The binder, an antibody Fv, covers a patch of strands and loops on the C-terminal RCK domain of sodium/sulfate cotransporter 1 from Chlamydomonas reinhardtii. This surface mixes aromatic and aliphatic side chains with serines and charged groups.

Target sequence: LHAVKDGAAKEFVIGVKVKKSAEVVGKTVSAAGLRGIPGLFVLSVDHADGTSVDSSDYLYKIQPDDTIWIAADVAAVGFLSKFPGL

Starting binder: VH: EVQLVQSGAEVKKPGASVKVSCKASGYTFTDHNHHWVRQAPGQGLEWIGGISAKYDAAKYRQKFQGRVTMTADTSTSTVYMELSSLRSEDTAVYYCARVMYDSKRKFGGVGLDVWGQGTLVTVSS VL: DVQVTQSPSSLSASVGDRVTITCRSSQSSLLSRYNNFLSWYLHKPGKAPQLLIYEVSKRLSGVPDRFSGSGSGTDFTLTISSLQPEDFATYYCMQDRDLPFTFGQGTKVEIK

Folding the sequences together gives this model.
């Protein structure tokens, strides 16, 4: 759970590690609902070994121990509580 | 030379199936998703579905679900689309295309940058 | 599914004309701050479609600079600053944020 300020104030880059129990496991970023959160944008999904999922692979399904890197404003960070296991 | 080469035109009767091949060359096949798009006479472009050979996964537009199957053969760098229970309205030119590779770490697509030459499938009674 | 609506359906133009084609997406403009996933294609009868513009405004390598894309949120524009003989074709926008990909209905640009 790391928050890093980036660019203009009030926007954060957040890395969220996917727990094995997370509901997003086995879903694409879109199917998990992560693309519909106002003020939040998925930057990358990194495998447990630190390599990144190809940004053009719409069919990748989130795995346990992936890290989802997110750009979010302060208001948007609260929406992450809606995703159990994140 | 990056290219996608499709199998030749097909004439089919209603109720039959067709399987169109699309052979990739000039790039690392498994780095790209491959998608299929068709155009019926007098109509616009219609997305059918896409496949990731890397993750062995496919997704289809709902209207084709149950009638279309997409597969990939990494040993030959070839994607296939099989459409069953053909109807006259399936008469169209079928294109395969690849998703453009984006080296930037930005999740999401960047368009379909390389297209096959198209395969005319005619369904006539 | 994301709906994408193009206008006009067709237009007539002469070589040298400035041509503007618009595309409206049903995706929320607030959600699109980082999600500019719209591409433009040129399609001539008997040939495969060609990608011109990706990520709203980025020209694919080799595409002439008379083609430009702009827009944000839900409203997007393809502009051809000075129409050339090879530009008479049908143009499509496509949203590529989420599957299924969805194309606009197309805009046929005709000589006259």
């Amino acid at each position: 759970l790391h928050a890093v300020k980036d660019g203009a104030a009030k926007e954060f880059v957040i890395g969220v590690k996917v727990k094995k129990s997370a509901e997003v496991v086995g879903k694409t970023v879109s199917a998990a609902g992560l693309r519909g959160i106002p003020g939040l944008f998925v930057l990358s999904v990194d495998h447990a070994d630190g390599t990144s999922v190809d940004s053009s692979d719409y069919l990748y399904k989130i795995q346990p121990d992936d890290t989802i890197w997110i750009a979010a404003d302060v208001a948007a960070v609260g929406f992450l509580s809606k995703f159990p296991g994140l | 030379e990056v290219q996608l080469v499709q199998s030749g035109a097909e004439v089919k009767k209603p109720g039959a199936s067709v399987k169109v091949s699309c052979k990739a060359s000039g790039y690392t096949f498994t780095d790209h998703n491959h998608h299929w798009v068709r155009q019926a006479p007098g109509q616009g472009l219609e997305w059918i579905g896409g496949i990731s050979a890397k993750y062995d996964a496919a997704k289809y537009r709902q209207k084709f679900q149950g009638r279309v199957t997409m597969t990939a053969d990494t040993s030959t760098s070839t994607v296939y689309m099989e459409l069953s229970s053909l109807r006259s309205e399936d008469t169209a030119v079928y294109y395969c295309a690849r998703v453009m590779y984006d080296s930037k770490r930005k999740f999401g697509g960047v368009g379909l940058d390389v297209w096959g030459q198209g395969t005319l499938v005619t369904v006539s009674s | 599914d994301v709906q994408v609506t193009q206008s006009p359906s067709s237009l007539s133009a002469s070589v040298g004309d400035r041509v503007t084609i618009t595309c409206r997406s049903s995706q929320s403009s607030l959600l699109s701050r980082y999600n500019n996933f719209l591409s433009w294609y040129l399609h001539k009868p008997g040939k495969a479609p060609q990608l011109l513009i990706y990520e709203v405004s980025k020209r694919l390598s080799g595409v002439p600079d008379r083609f430009s894309g702009s827009g944000s949120g839900t409203d997007f524009t393809l502009t051809i600053s000075s129409l050339q003989p090879e530009d008479f074709a049908t143009y499509y926008c496509m949203q590529d944020r989420d599957l299924p990909f969805t194309f606009g209905q197309g805009t046929k640009v005709e000589i006259k």

All structures and binding outcomes here come from computer prediction, with no laboratory measurement. Binder residues carry H: (heavy chain) or L: (light chain), and unprefixed residues are the target's. Numbering runs sequentially along each chain.

## Variant 1

Q: What does H:Gly50Tyr + H:Val99Ala + L:Asn35His do to the starting design?

A: Predicted affinity decreases. Originally, H:Gly50 grazes Leu59, H:Val99 rests on Ser56 and L:Asn35 lies against Phe41. Tyrosine may crowd its site, or alanine leave a gap, but the variant cannot be placed reliably enough to tell.

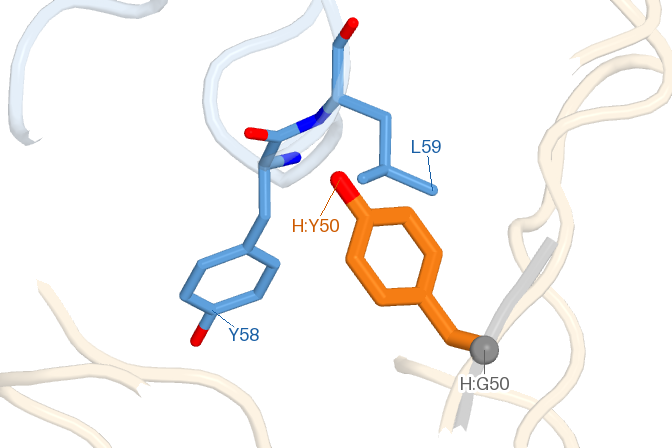
H:Gly50Tyr near Tyr58 and Leu59, overlaid on the earlier pose, with the old side chain gray, the new one orange and target residues blue. Dashes in these pictures mark polar contacts in a single prediction; the discussion ignores those that don't recur across predictions.

## Variant 2

Q: How does H:Arg105Tyr + H:Gly108Asn fare?

A: It comes out far behind in the prediction. Beforehand, H:Arg105 has no steady partner and H:Gly108 only brushes Ser55. These sparse CDR-H3 contacts do not explain the drop, and the new pose is uncertain.

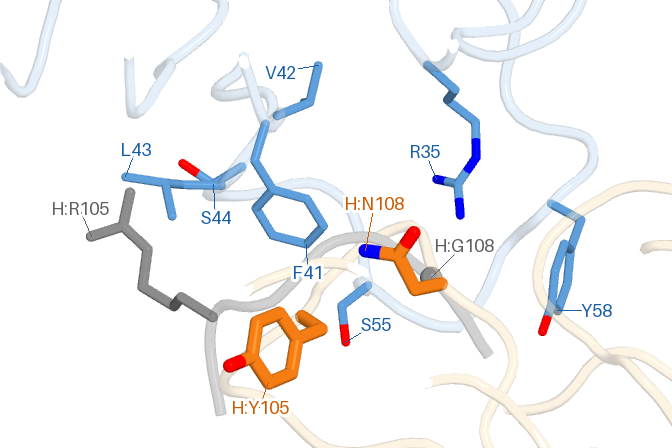
H:Arg105Tyr + H:Gly108Asn overlaid on the earlier pose, with Phe41, Leu43, Ser44 and Ser55.

## Variant 3

Q: What follows from H:Asn33Glu in CDR-H1?

A: Predicted affinity increases, making this the current lead. Asparagine hydrogen-bonds to Asp57, whereas the longer glutamate packs against Tyr58 and Leu59 and hydrogen-bonds to their backbone. Asp57 also gains a salt bridge from H:Lys54 and a hydrogen bond from H:Tyr55. Together these apparently outweigh placing a negative charge beside Asp57.

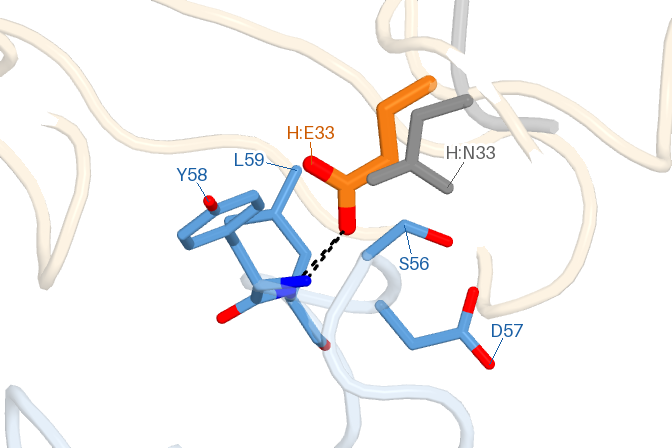
H:Asn33Glu with Asp57, Tyr58 and Leu59.

## Variant 4

Q: What is the effect of L:Leu99Tyr in CDR-L3?

A: Predicted affinity decreases sharply. Leucine sits against Tyr58 and Leu59, but tyrosine meets Ser30 instead. The binder shifts, and neighbouring residues lose hydrogen bonds to Tyr58, Arg35 and Ser30. The ring probably cannot fit the leucine's space.

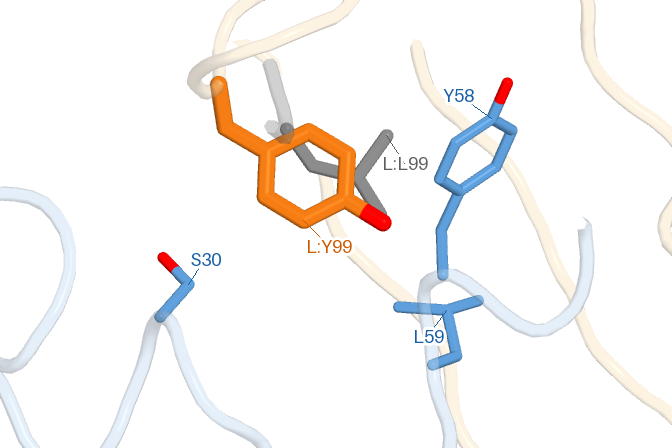
L:Leu99Tyr with Ser30, Tyr58 and Leu59.

## Variant 5

Q: How does H:Tyr55His + L:Arg33Ile + L:Asp96Tyr compare with the current lead?

A: It is expected to be a weaker binder. Histidine keeps the hydrogen bond to Asp57, and L:Tyr96 still bonds to Tyr58 through its own backbone. Isoleucine, however, cannot replace arginine's salt bridges to Asp6 and Glu11, and the H:Lys54 bridge to Asp57 also disappears. Lost charge pairing is a plausible cause.

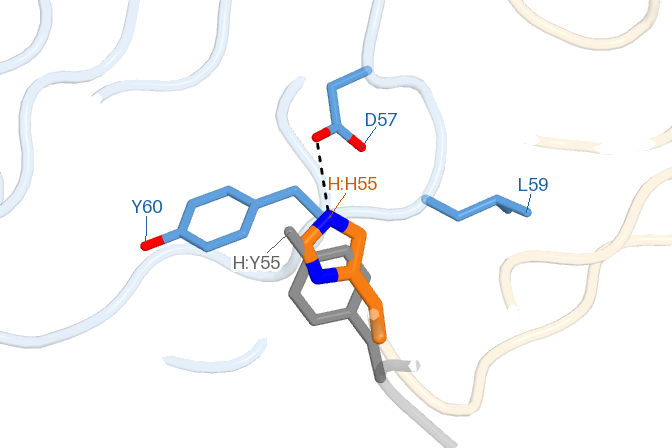
H:Tyr55His with Asp57, Leu59 and Tyr60.

## Variant 6

Q: What happens with H:Glu33Val + H:Ser52Val + L:Phe101Ile?

A: It falls far behind in the prediction, with no dependable pose. In the current lead, H:Ser52 touches Leu59, L:Phe101 touches Tyr58, and H:Glu33 hydrogen-bonds to the backbone of both. A valine side chain cannot make those bonds, though any of the three changes could contribute.

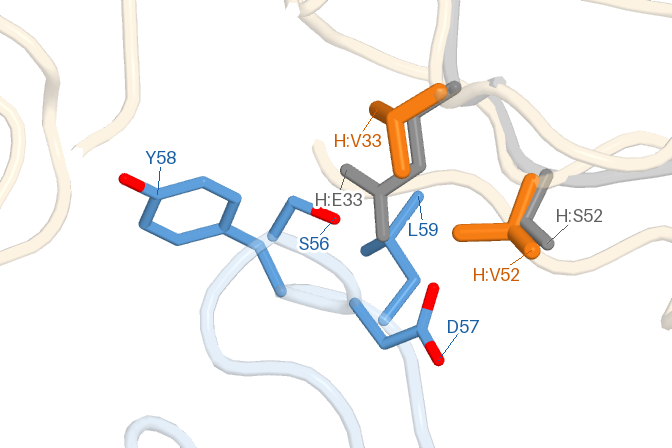
H:Glu33Val + H:Ser52Val overlaid on the earlier pose, with Asp57, Tyr58 and Leu59.

## Variant 7

Q: And H:Glu33Ser + L:Phe101Ala?

A: A much weaker binder is expected, and its placement is unresolved. Serine is probably too short for glutamate's backbone bonds, while alanine removes the ring that met Tyr58. Their separate costs are unknown.

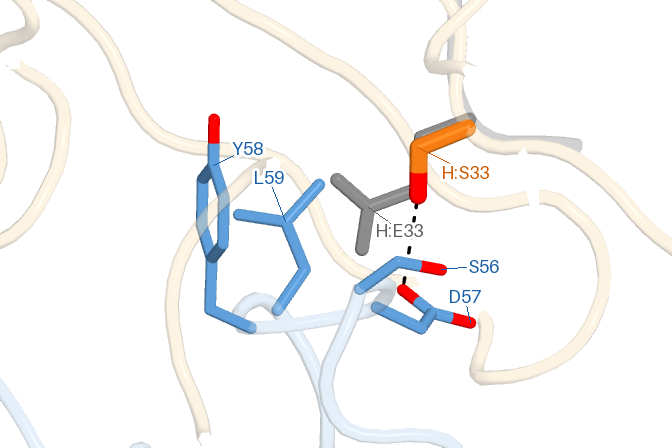
H:Glu33Ser with Asp57, Tyr58 and Leu59.

## Variant 8

Q: Where does H:Gly108Asn + L:Asn35Arg land?

A: Behind the current lead in the prediction. H:Asn108 gains a hydrogen bond to Asp54, but L:Arg35 gives up asparagine's packing on Phe41. The binder moves, and although L:Ser32 reaches Phe41, L:Leu31 loses Glu11, Gly39 and Phe41. The new bond seems not to repay that lost packing.

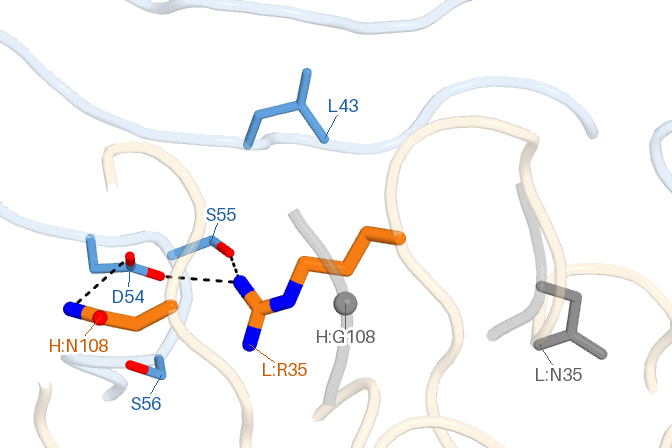
H:Gly108Asn + L:Asn35Arg with Leu43, Asp54 and Ser55, the old binder overlaid on the new pose.

## Variant 9

Q: What comes of H:Val99His + L:Arg33Tyr?

A: Predicted affinity decreases. Histidine retains Tyr58 but loses Ser56, and tyrosine merely skims Glu11 where arginine paired with both Asp6 and Glu11. The pose shifts, with H:Lys54 switching from Asp57 to Asp54. As in variant 5, losing the arginine may matter.

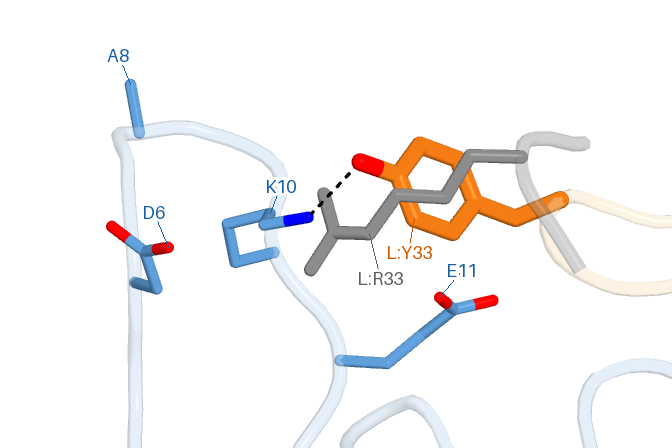
L:Arg33Tyr with Asp6, Lys10 and Glu11.

## Variant 10

Q: How does H:Glu33Asn + L:Arg33Asn + L:Asp98Asn perform?

A: Predicted affinity decreases greatly, and no trustworthy pose emerges. The first change undoes variant 3. The others remove charges that paired L:Arg33 with Asp6 and Glu11, and L:Asp98 with Arg35, which may compound the loss.

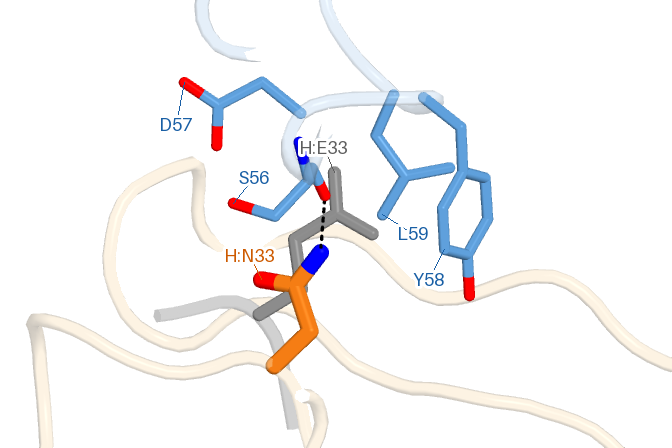
H:Glu33Asn with Asp57, Tyr58 and Leu59.

## Variant 11

Q: What does H:Tyr101Asn + H:Arg105Gly do?

A: Predicted affinity is about unchanged, so the current lead stays. Tyrosine's packing on Asp54 fades, while the H:Gly105 backbone hydrogen-bonds to Ser55 and H:Val110 meets Tyr58. Losses and gains may cancel.

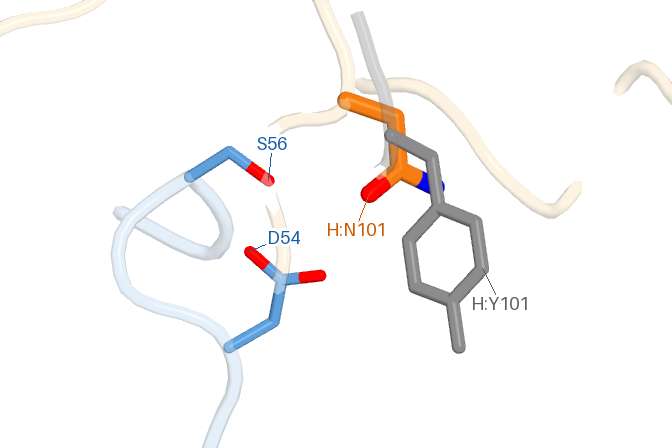
H:Tyr101Asn with Asp54 and Ser56.

## Variant 12

Q: What results from H:Ala58Thr + H:Tyr101Lys + L:Arg97Phe?

A: It comes out ahead in the prediction, and all three changes carry forward. H:Thr58 and H:Lys101 make only glancing contact. L:Phe97 packs against Arg35 and Phe41 as arginine did, without its hydrogen bonds, and L:Asp98 loses its salt bridge. A neutral ring may suit a cationic and an aromatic neighbour better than another positive charge, but no change is isolated.

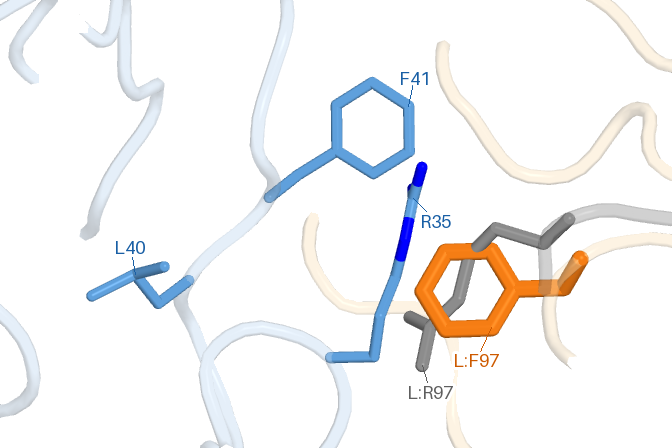
L:Arg97Phe with Arg35, Leu40 and Phe41.

## Variant 13

Q: How does H:Tyr55Met + H:Val99Thr compare?

A: It comes out about level in the prediction and is not kept. Methionine gives up the Asp57 hydrogen bond but lies along Leu59, Tyr60 and Lys61. Threonine loses most of valine's packing, while L:Phe97 gains a backbone bond to Arg35. The exchanges appear to balance.

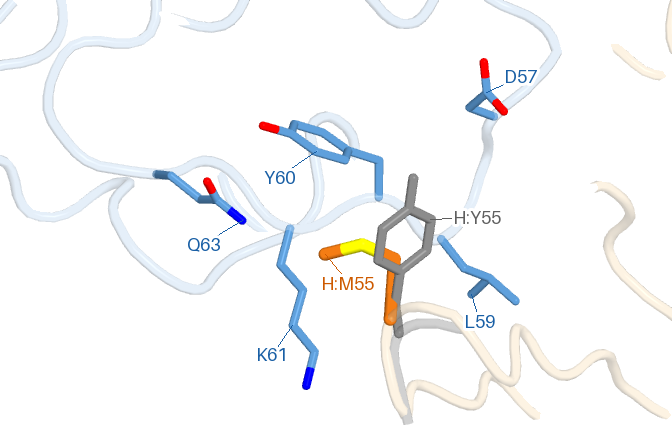
H:Tyr55Met with Asp57, Leu59, Tyr60 and Lys61.

## Variant 14

Q: What about L:Tyr34Phe in CDR-L1?

A: It is expected to be a weaker binder. Tyrosine covers Phe41, Leu43 and Ala71, whereas phenylalanine settles on Leu40 and Phe41 in a shifted pose. L:Leu31 and L:Phe97 also lose packing. The hydroxyl may help position the ring, although no hydrogen bond to the target accounts for this.

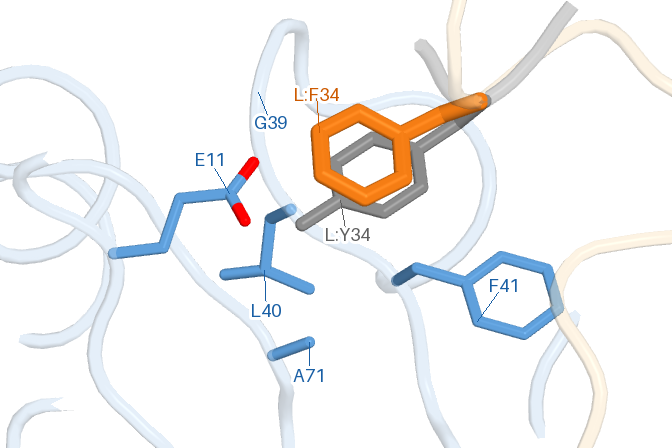
L:Tyr34Phe with Leu40, Phe41 and Ala71, the old binder overlaid on the new pose.

## Variant 15

Q: What happens with H:Glu33Tyr + H:Val99Leu?

A: Predicted affinity increases, and both changes are kept. Tyrosine preserves the bonds to the Tyr58 and Leu59 backbone and replaces the like-charge contact at Asp57 with a hydrogen bond. Leucine holds Tyr58 but leaves Ser56. Elsewhere, H:Tyr55 and H:Ala57 take over from H:Ser52 against Leu59, and H:Arg105 bonds to Ser44. Relieved repulsion is a likely contributor, though leucine may share the credit.

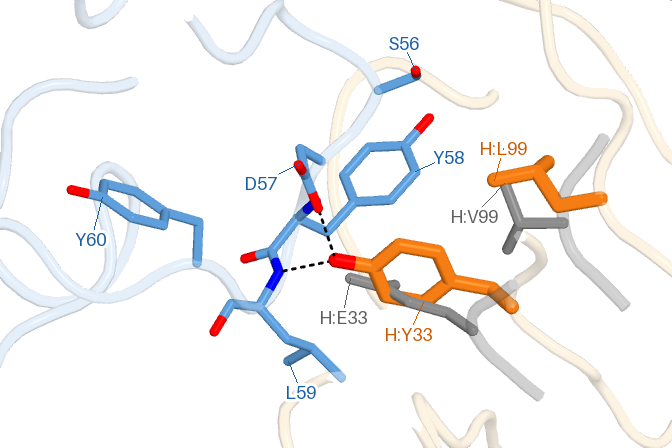
H:Glu33Tyr + H:Val99Leu with Ser56, Asp57, Tyr58 and Leu59.

## The resulting design

Variant 15 is the best overall and is expected to be a much stronger binder than the start. It carries H:Asn33Tyr + H:Ala58Thr + H:Val99Leu + H:Tyr101Lys + L:Arg97Phe.

Final binder: VH: EVQLVQSGAEVKKPGASVKVSCKASGYTFTDHYHHWVRQAPGQGLEWIGGISAKYDATKYRQKFQGRVTMTADTSTSTVYMELSSLRSEDTAVYYCARLMKDSKRKFGGVGLDVWGQGTLVTVSS VL: DVQVTQSPSSLSASVGDRVTITCRSSQSSLLSRYNNFLSWYLHKPGKAPQLLIYEVSKRLSGVPDRFSGSGSGTDFTLTISSLQPEDFATYYCMQDFDLPFTFGQGTKVEIK

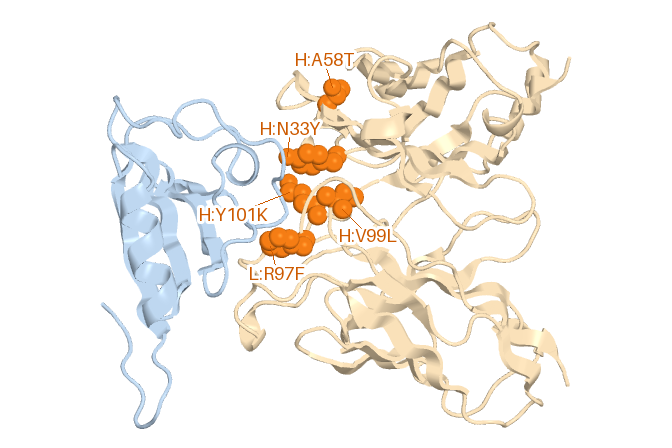
The final complex, with the target pale blue, the binder pale orange and side chains that differ from the start as orange spheres.

The predictions favor a close grip on the loop from Asp57 to Tyr60. At H:33, that means a side chain long enough to hydrogen-bond to the loop's backbone, with neutral tyrosine in the best design. Leucines at H:99 and L:99 and phenylalanine at L:101 supply hydrophobic packing around Tyr58.

On the neighbouring surface, they favor tyrosine at L:34 over Phe41, Leu43 and Ala71. With less certainty, since these positions only changed in combination, they also favor phenylalanine at L:97 and aspartate at L:98 beside Arg35, and keeping L:Arg33, L:Asn35 and H:Gly108. H:55 and H:101 appear more tolerant.

The predictions argue against tyrosine at L:99, removing the hydroxyl at L:34, and shrinking H:33 and L:101 together.